The target is a YwqK family antitoxin from a Cystobacterineae toxin-antitoxin system, possibly a single domain of it: MSSFETGVKQSEGEYRGGLKQGLWTLYYEEGQKNREELHSAGSREVKWSAWRSDGTKWAEGTLLGHRAQGLYSEWHPNGVLAVQGHYENGGKTGEWKYWSVEGKASDAPQGDFARD

The starting binder is a nanobody of 125 residues: QVQLVESGGGSVQAGGSLRLSCAASGTIRVFTILGWFRQAPGKEREGVAALIRFPGFRYYADSVKGRFTVSLDNAKNTVYLQMNSLKPEDTALYYCAAGKEFDLDVFKEENYDYWGQGTQVTVSA

Predicted complex (target, then binder):
Amino acid sequence: MSSFETGVKQSEGEYRGGLKQGLWTLYYEEGQKNREELHSAGSREVKWSAWRSDGTKWAEGTLLGHRAQGLYSEWHPNGVLAVQGHYENGGKTGEWKYWSVEGKASDAPQGDFARD
Amino acid sequence: QVQLVESGGGSVQAGGSLRLSCAASGTIRVFTILGWFRQAPGKEREGVAALIRFPGFRYYADSVKGRFTVSLDNAKNTVYLQMNSLKPEDTALYYCAAGKEFDLDVFKEENYDYWGQGTQVTVSA
Repeated sequence: MSSFETGVKQSEGEYRGGLKQGLWTLYYEEGQKNREELHSAGSREVKWSAWRSDGTKWAEGTLLGHRAQGLYSEWHPNGVLAVQGHYENGGKTGEWKYWSVEGKASDAPQGDFARD
Repeated sequence: QVQLVESGGGSVQAGGSLRLSCAASGTIRVFTILGWFRQAPGKEREGVAALIRFPGFRYYADSVKGRFTVSLDNAKNTVYLQMNSLKPEDTALYYCAAGKEFDLDVFKEENYDYWGQGTQVTVSA
């Protein structure tokens, strides 16, 4: 566990053999959950989910090592899917799909990015 | 073609605060990682703070944790570095940088495609 200077928890989780194991939770400085990472000691794969500071689901994906790999999904604050596509070794690959807050398909990014 | 322009640097006494801004020409939506680096006289440039634009992951060098906060105002196309409790050791030229790939090795300079010209921060004892 580590903490911000204010004493608010920054992250928490467990280790096995010196490596992160199981669910790790990371926090905004104000105390709200920022993200969860699912670790297995000895595995390079980390599944993660993230929330905005108001508690709404923001995004989720997978890391292989330190780079994004596989399916990436992002939601508008109202819970409607906003972005979906694939990463390969950190780079976007294949088709990337976007939707408005009303759920209408778009050829371009819609809604808020990096809201916090 | 993206330009990054830092501002907000200056001189301050130890214990003081400054807020650096990095304005991007064009949309920063094309970038995944955004970072702040600094170079003190006679030293190599080092990472200070960074964020993954989506979904807002933030990273800090150990020397600044708890004192510095990186943030993004997407509507203004601007990245900020709030620097509190400044120390003489924080004196440096501060650079903003942006990269396209989703790579959590956020202090590896090779992951950043565009760099600003830097803004000077000087902290007197």

Residues are numbered sequentially along each chain, without an antibody numbering scheme. The site spans target strands that offer aromatic and small nonpolar side chains, including W48, A50, W58 and A59, along with the charged R35 and E74. Target loops add H66, R67, A68, Y87 and G90, and a stretch from P109 to D116. The starting nanobody lays CDR2 on the strands, runs CDR3 along the target's H66 loop and reaches target P109 with CDR1.

All structures and binding effects described here are computed estimates, and it would take experiments to confirm them. Each design is made from, and compared with, the best one so far, called the working design.

## Design 1: F57Y

F57 in the binder's CDR2 rests against target R35 and W48. What happens when F57Y adds a hydroxyl to its ring?

Result: The substitution is predicted to be strongly deleterious and is dropped. The model finds no reliable pose, so there are no new contacts to inspect. One possibility is that the hydroxyl ends up where it has neither room nor a hydrogen-bond partner.

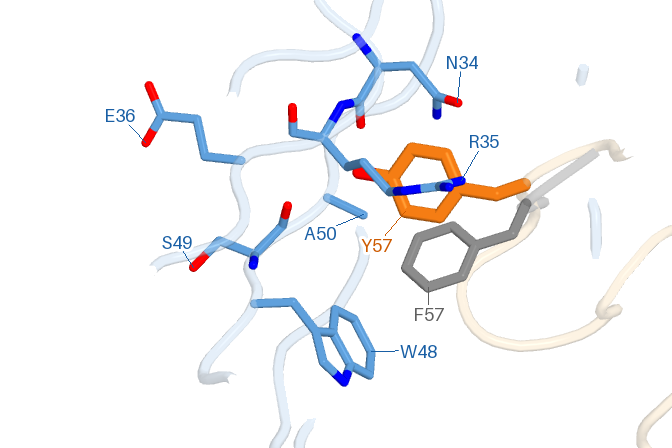
F57Y is laid onto the earlier pose, with the old side chain in gray, the new one in orange and target residues, including R35, W48 and A50, in blue. Dashes in these pictures mark polar contacts in a single prediction; only those that persist from model to model count as bonds in the text.

## Design 2: R29T

In CDR1, R29 lies against target P109 and F113 and forms a hydrogen bond to the P109 backbone. How does the short, branched threonine of R29T compare?

Result: This is a large predicted loss, with no dependable placement of the binder, so R29 stays. Threonine can form hydrogen bonds, but it probably cannot reach as far along this target loop.

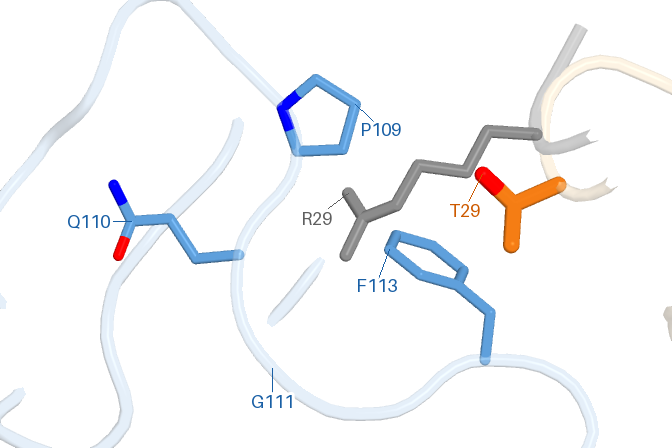
R29T is overlaid on the earlier pose beside target P109 and F113.

## Design 3: R53P+F102W

R53 in CDR2 only grazes target W58, F113 and A114. F102 in CDR3 nestles among target W48, L63, A68 and Y87, while its backbone hydrogen-bonds to those of target A68 and G90. What follows from pairing a proline with a larger ring in R53P+F102W?

Result: By the model, the design is far less likely to bind, and neither substitution is kept. No convincing complex emerges. Tryptophan might crowd the pocket, or proline might distort CDR2, but their effects cannot be separated here.

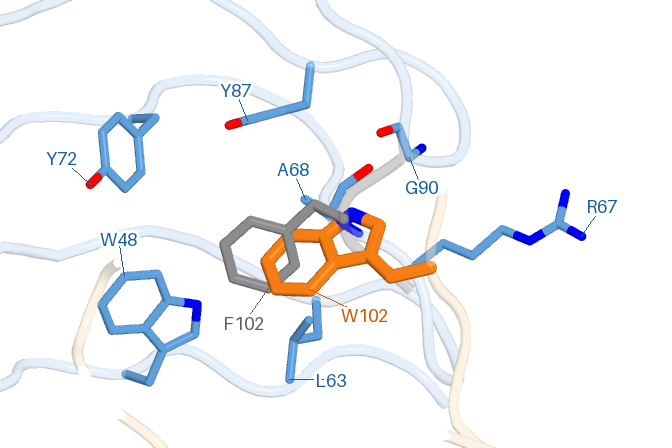
F102W is placed on the earlier pose among target W48, L63, A68 and Y87.

## Design 4: Y59W

Y59 in CDR2 makes only light contact with target R35. What does the broader ring of Y59W do here?

Result: A large loss is predicted, the pose becomes uncertain, and the tyrosine is retained. Its slight contact with the target does not explain an effect of this size.

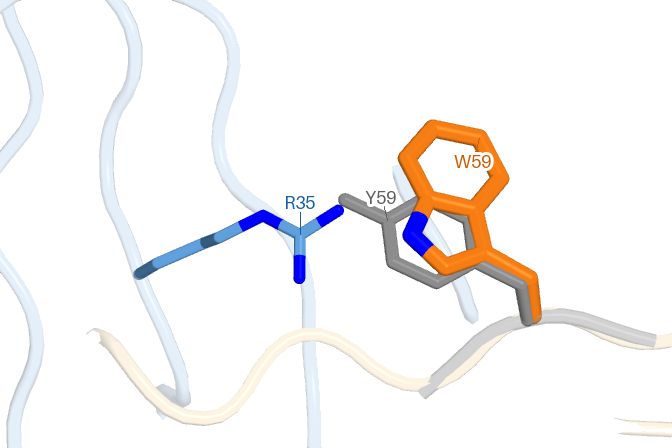
Y59W is superimposed on the earlier pose next to target R35.

## Design 5: R29K

R29K keeps a long, positively charged side chain where the binder's arginine meets target P109 and F113. How does lysine fare?

Result: It is predicted to be highly deleterious, leaving no trustworthy pose, and is discarded. Positive charge alone seems insufficient. Since threonine also loses, the useful feature may be arginine's flat guanidinium group at the end of a long chain, which can both lie against rings and donate hydrogen bonds.

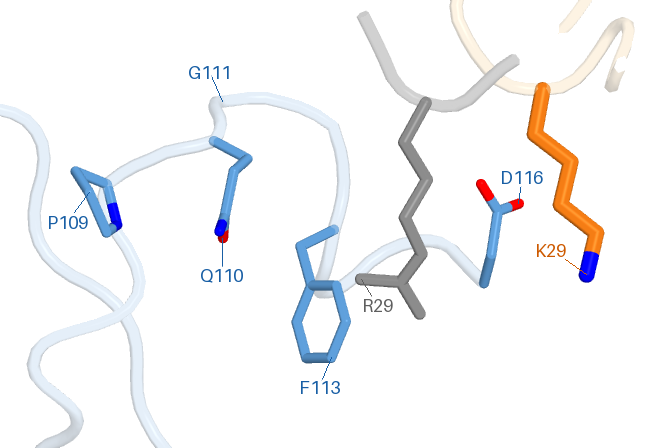
R29K is shown with target P109, F113 and D116.

## Design 6: D103E

D103 in CDR3 hydrogen-bonds to target H66 and sits against target R67, with which it forms a salt bridge. What happens when D103E carries the same charge one carbon farther out?

Result: The model makes this design much less likely to bind, so the working design is unchanged. E103 keeps the salt bridge and touches both target residues, but the hydrogen bond to H66 disappears and the binder shifts. The longer side chain may fit only by displacing CDR3.

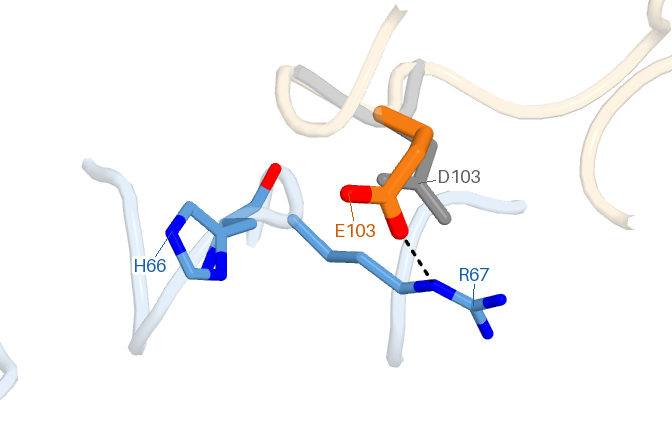
D103E appears beside target H66 and R67.

## Design 7: P55S

P55 in CDR2 sits on the patch formed by target W48, A50, W58 and A59. What is the effect of P55S, which brings a small polar side chain and a freer backbone?

Result: The predicted loss is large, with no well-defined pose, and proline stays. Its nonpolar ring probably suits the target's tryptophans while also holding the shape of CDR2, and serine would do neither job well.

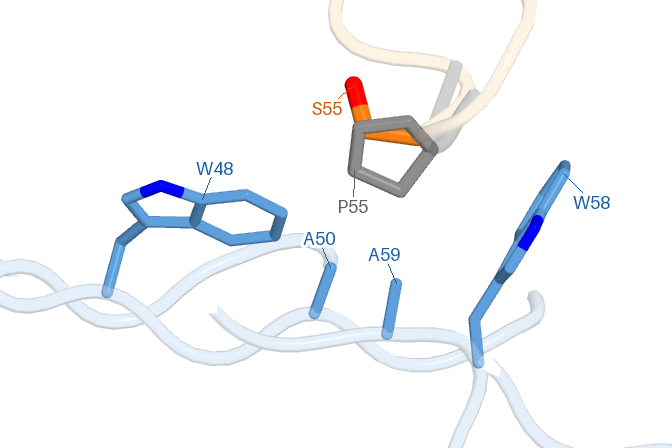
P55S is drawn with target W48, A50, W58 and A59.

## Design 8: R58K+F102S

Binder R58, in CDR2, forms a salt bridge with target D116, and binder F102 fills the pocket lined by target W48, L63, A68 and Y87. How does the interface respond to R58K+F102S?

Result: The pair is predicted to be strongly deleterious and is set aside, with the binder no longer reliably placed. Emptying a hydrophobic pocket is a plausible cause, although a contribution from the lysine cannot be excluded.

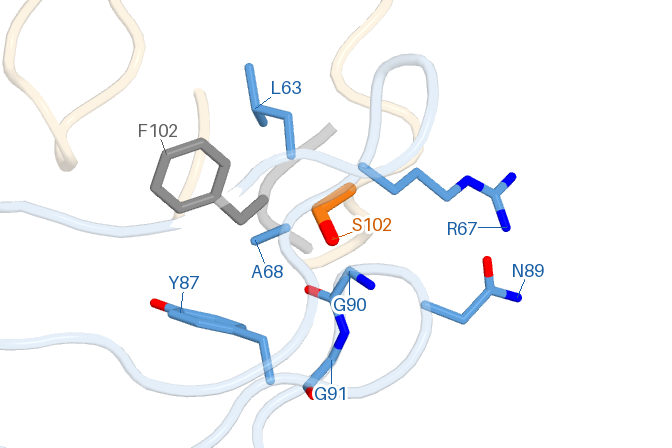
F102S is laid onto the earlier pose near target L63, A68, Y87 and G90.

## Design 9: F54Y+R58Y

F54 in CDR2 leans on target E74 and F113, while binder R58 pairs with target D116. What comes of placing tyrosine at both positions with F54Y+R58Y?

Result: The change is predicted to be about neutral and is not carried forward. Binder Y54 contacts target W58 and E74, and binder Y58 trades the salt bridge for contact with target Y28. The salt bridge therefore looks replaceable, though one substitution could be offsetting the other.

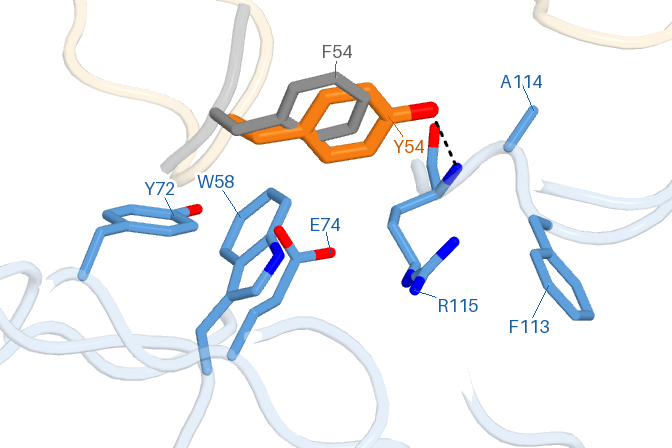
F54Y is shown among target W58, Y72, E74 and F113.

## Design 10: F54K+F102V

F54K+F102V replaces two binder rings, putting lysine beside target E74 and F113, and valine in the pocket by target L63 and Y87. How do a positive charge and a smaller hydrophobic group fare together?

Result: This design is far less likely to bind, by the model, and yields no credible pose. Both phenylalanines remain in the working design. Valine may be too small for the pocket, but the cost of partly burying lysine could also matter.

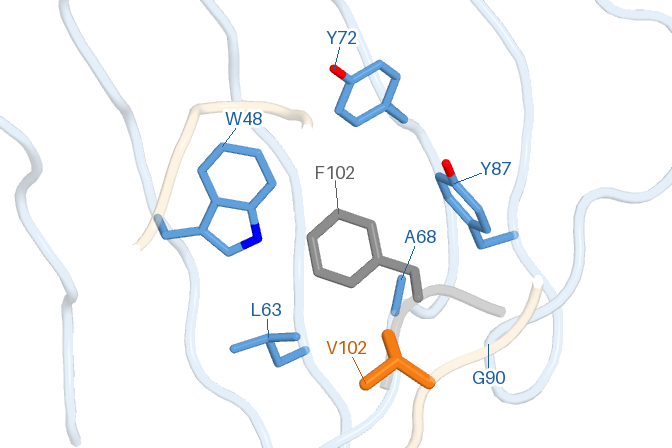
F102V is overlaid on the earlier pose with target W48, L63, A68 and Y87.

## Design 11: R53I

Binder R53 only brushes target W58, F113 and A114. What happens when R53I swaps its flexible, charged side chain for a branched, nonpolar one?

Result: The substitution is predicted to be beneficial, and this becomes the working design. I53 makes only faint contact with target W58, and binder E101 loses its contact with target G90. These contacts do not explain the gain, which might instead reflect the conformation of CDR2.

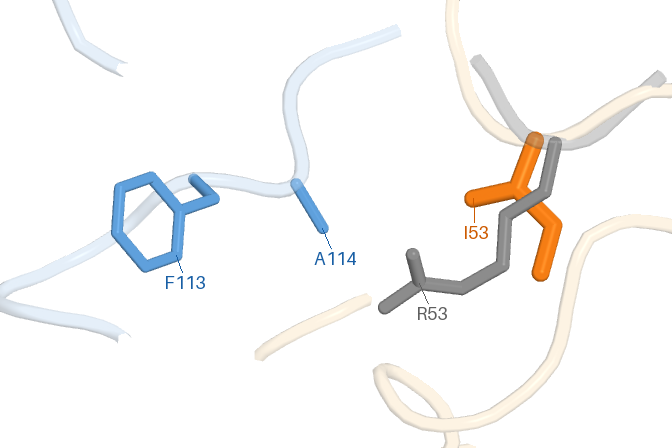
R53I appears with target F113 and A114.

## Design 12: T32E+F57S

T32 in CDR1 lightly touches target Y87, and binder F57 now rests on target R35, W48 and A50. What is the effect of adding a charge and removing a ring in T32E+F57S?

Result: A large predicted loss follows, without a reliable pose, and the pair is dropped. Serine probably leaves the target surface under the ring poorly covered, which would fit the sensitivity seen with F57Y. The new glutamate may carry its own penalty.

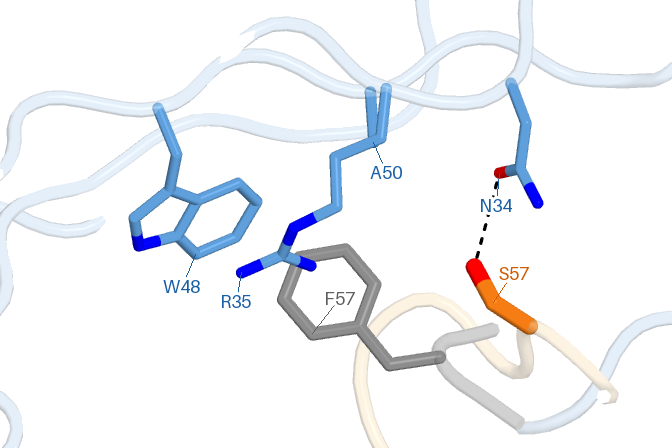
F57S is drawn beside target N34, R35, W48 and A50.

## Design 13: G56I+D103T

G56 in CDR2 scarcely contacts target N34 and W58, while binder D103 has its hydrogen bond to target H66 and salt bridge to target R67. How does G56I+D103T fare, adding bulk at one position and removing charge at the other?

Result: By the model, this design is more likely to bind, and both substitutions join R53I in the working design. I56 lies against target W58 and makes a backbone hydrogen bond to target N34. T103 gives up the salt bridge but still touches target R67, and it hydrogen-bonds to the backbone of target H66. Elsewhere, binder E101 regains contact with target G90, and binder D105 and N111 gain hydrogen bonds to target H66 and R67, respectively.

The gain could come from added nonpolar contact, the reorganized CDR3 bonds or both. Taken with D103E, it suggests that compact size may matter more than charge at binder position 103.

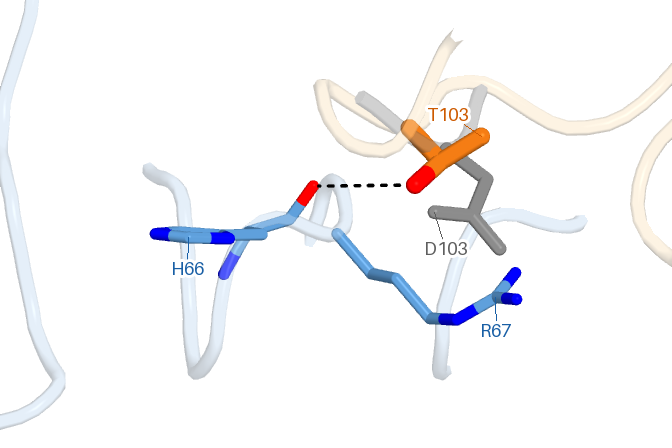
D103T is shown next to target H66 and R67.

## Design 14: E101P+F102S

E101 in CDR3 now forms a salt bridge with target R67 and touches target G90. Its neighbor F102 still occupies the pocket, with backbone bonds to target A68 and G90. What does E101P+F102S do to this stretch?

Result: The combination is predicted to be severely deleterious, gives no clear pose and is not kept. It removes both a charge partner and the pocket ring, and proline may also bend the backbone away from its bonds. Any of these could contribute.

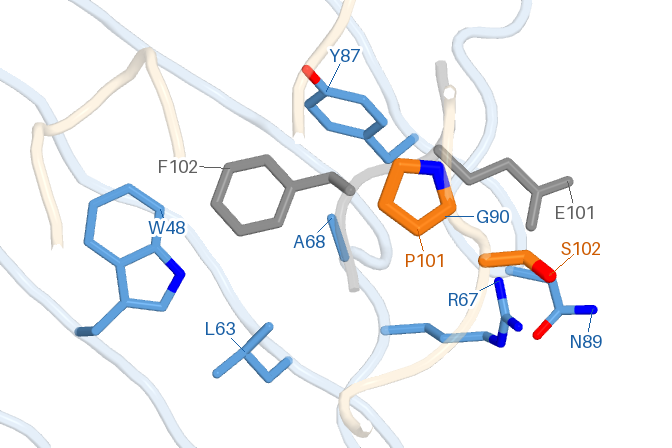
E101P+F102S is laid onto the earlier pose among target W48, L63, R67, Y87 and G90.

## Design 15: F54S

In the working design, binder F54 touches target A114 and makes a backbone hydrogen bond to target Y72. What happens when F54S replaces its ring with a hydroxyl?

Result: This is a predicted gain, and the substitution is kept. S54 preserves the bond to target Y72 and adds hydrogen bonds to target W58 and E74, while binder P55 gains contact with Y72. Serine probably suits the polar groups of the tryptophan and glutamate, and its small size may let CDR2 settle closer.

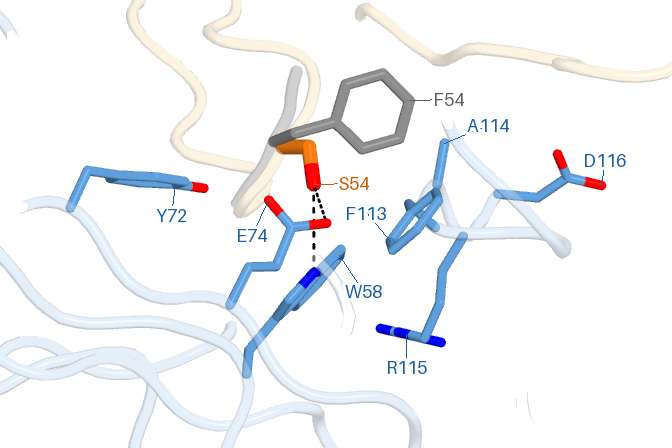
F54S is drawn with target W58, Y72, E74 and A114.

## The final design

The best design carries R53I+F54S+G56I+D103T. By the model, it is far more likely to bind than the starting nanobody, and its interface is predicted with confidence.

Its sequence is: QVQLVESGGGSVQAGGSLRLSCAASGTIRVFTILGWFRQAPGKEREGVAALIISPIFRYYADSVKGRFTVSLDNAKNTVYLQMNSLKPEDTALYYCAAGKEFTLDVFKEENYDYWGQGTQVTVSA

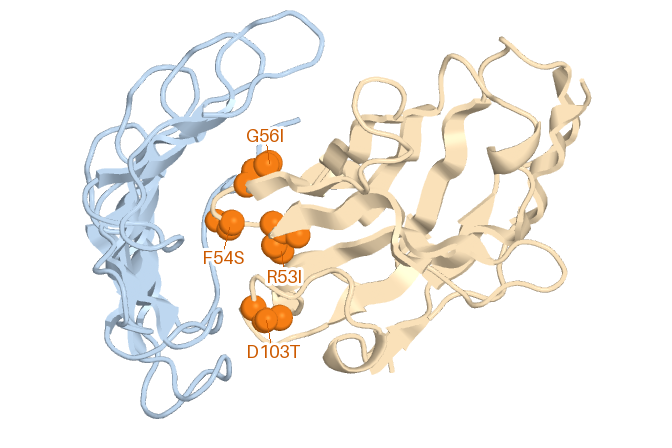
The whole final complex shows the target in pale blue and the binder in pale orange, with side chains that differ from the start as orange spheres.

## What this target wants

The predictions favor a nonpolar core with short hydrogen-bonding side chains beside it. In CDR2, that means P55 and F57 on the surface around target W48, and a small polar S54 facing target W58 and E74. Isoleucine is favored at binder position 53, for unclear reasons, and at 56, where it is tested only alongside D103T.

In CDR3, the predictions favor keeping F102 in the pocket of target W48, L63, A68 and Y87, with the backbones of binder F102 and L104 bonded to the target loops. Every design that replaces F102 is a large predicted loss, although each has a second substitution. A compact T103 fits beside target R67, while binder E101, D105 and N111 supply polar partners for target H66 and R67. In CDR1, R29 is the preferred contact for target P109 and F113.

The predictions argue against lysine or threonine at binder position 29, serine at 55, tyrosine at 57, tryptophan at 59 and glutamate at 103. Several of these look conservative, so chemical resemblance alone is a poor reason to expect a substitution to be tolerated on this surface.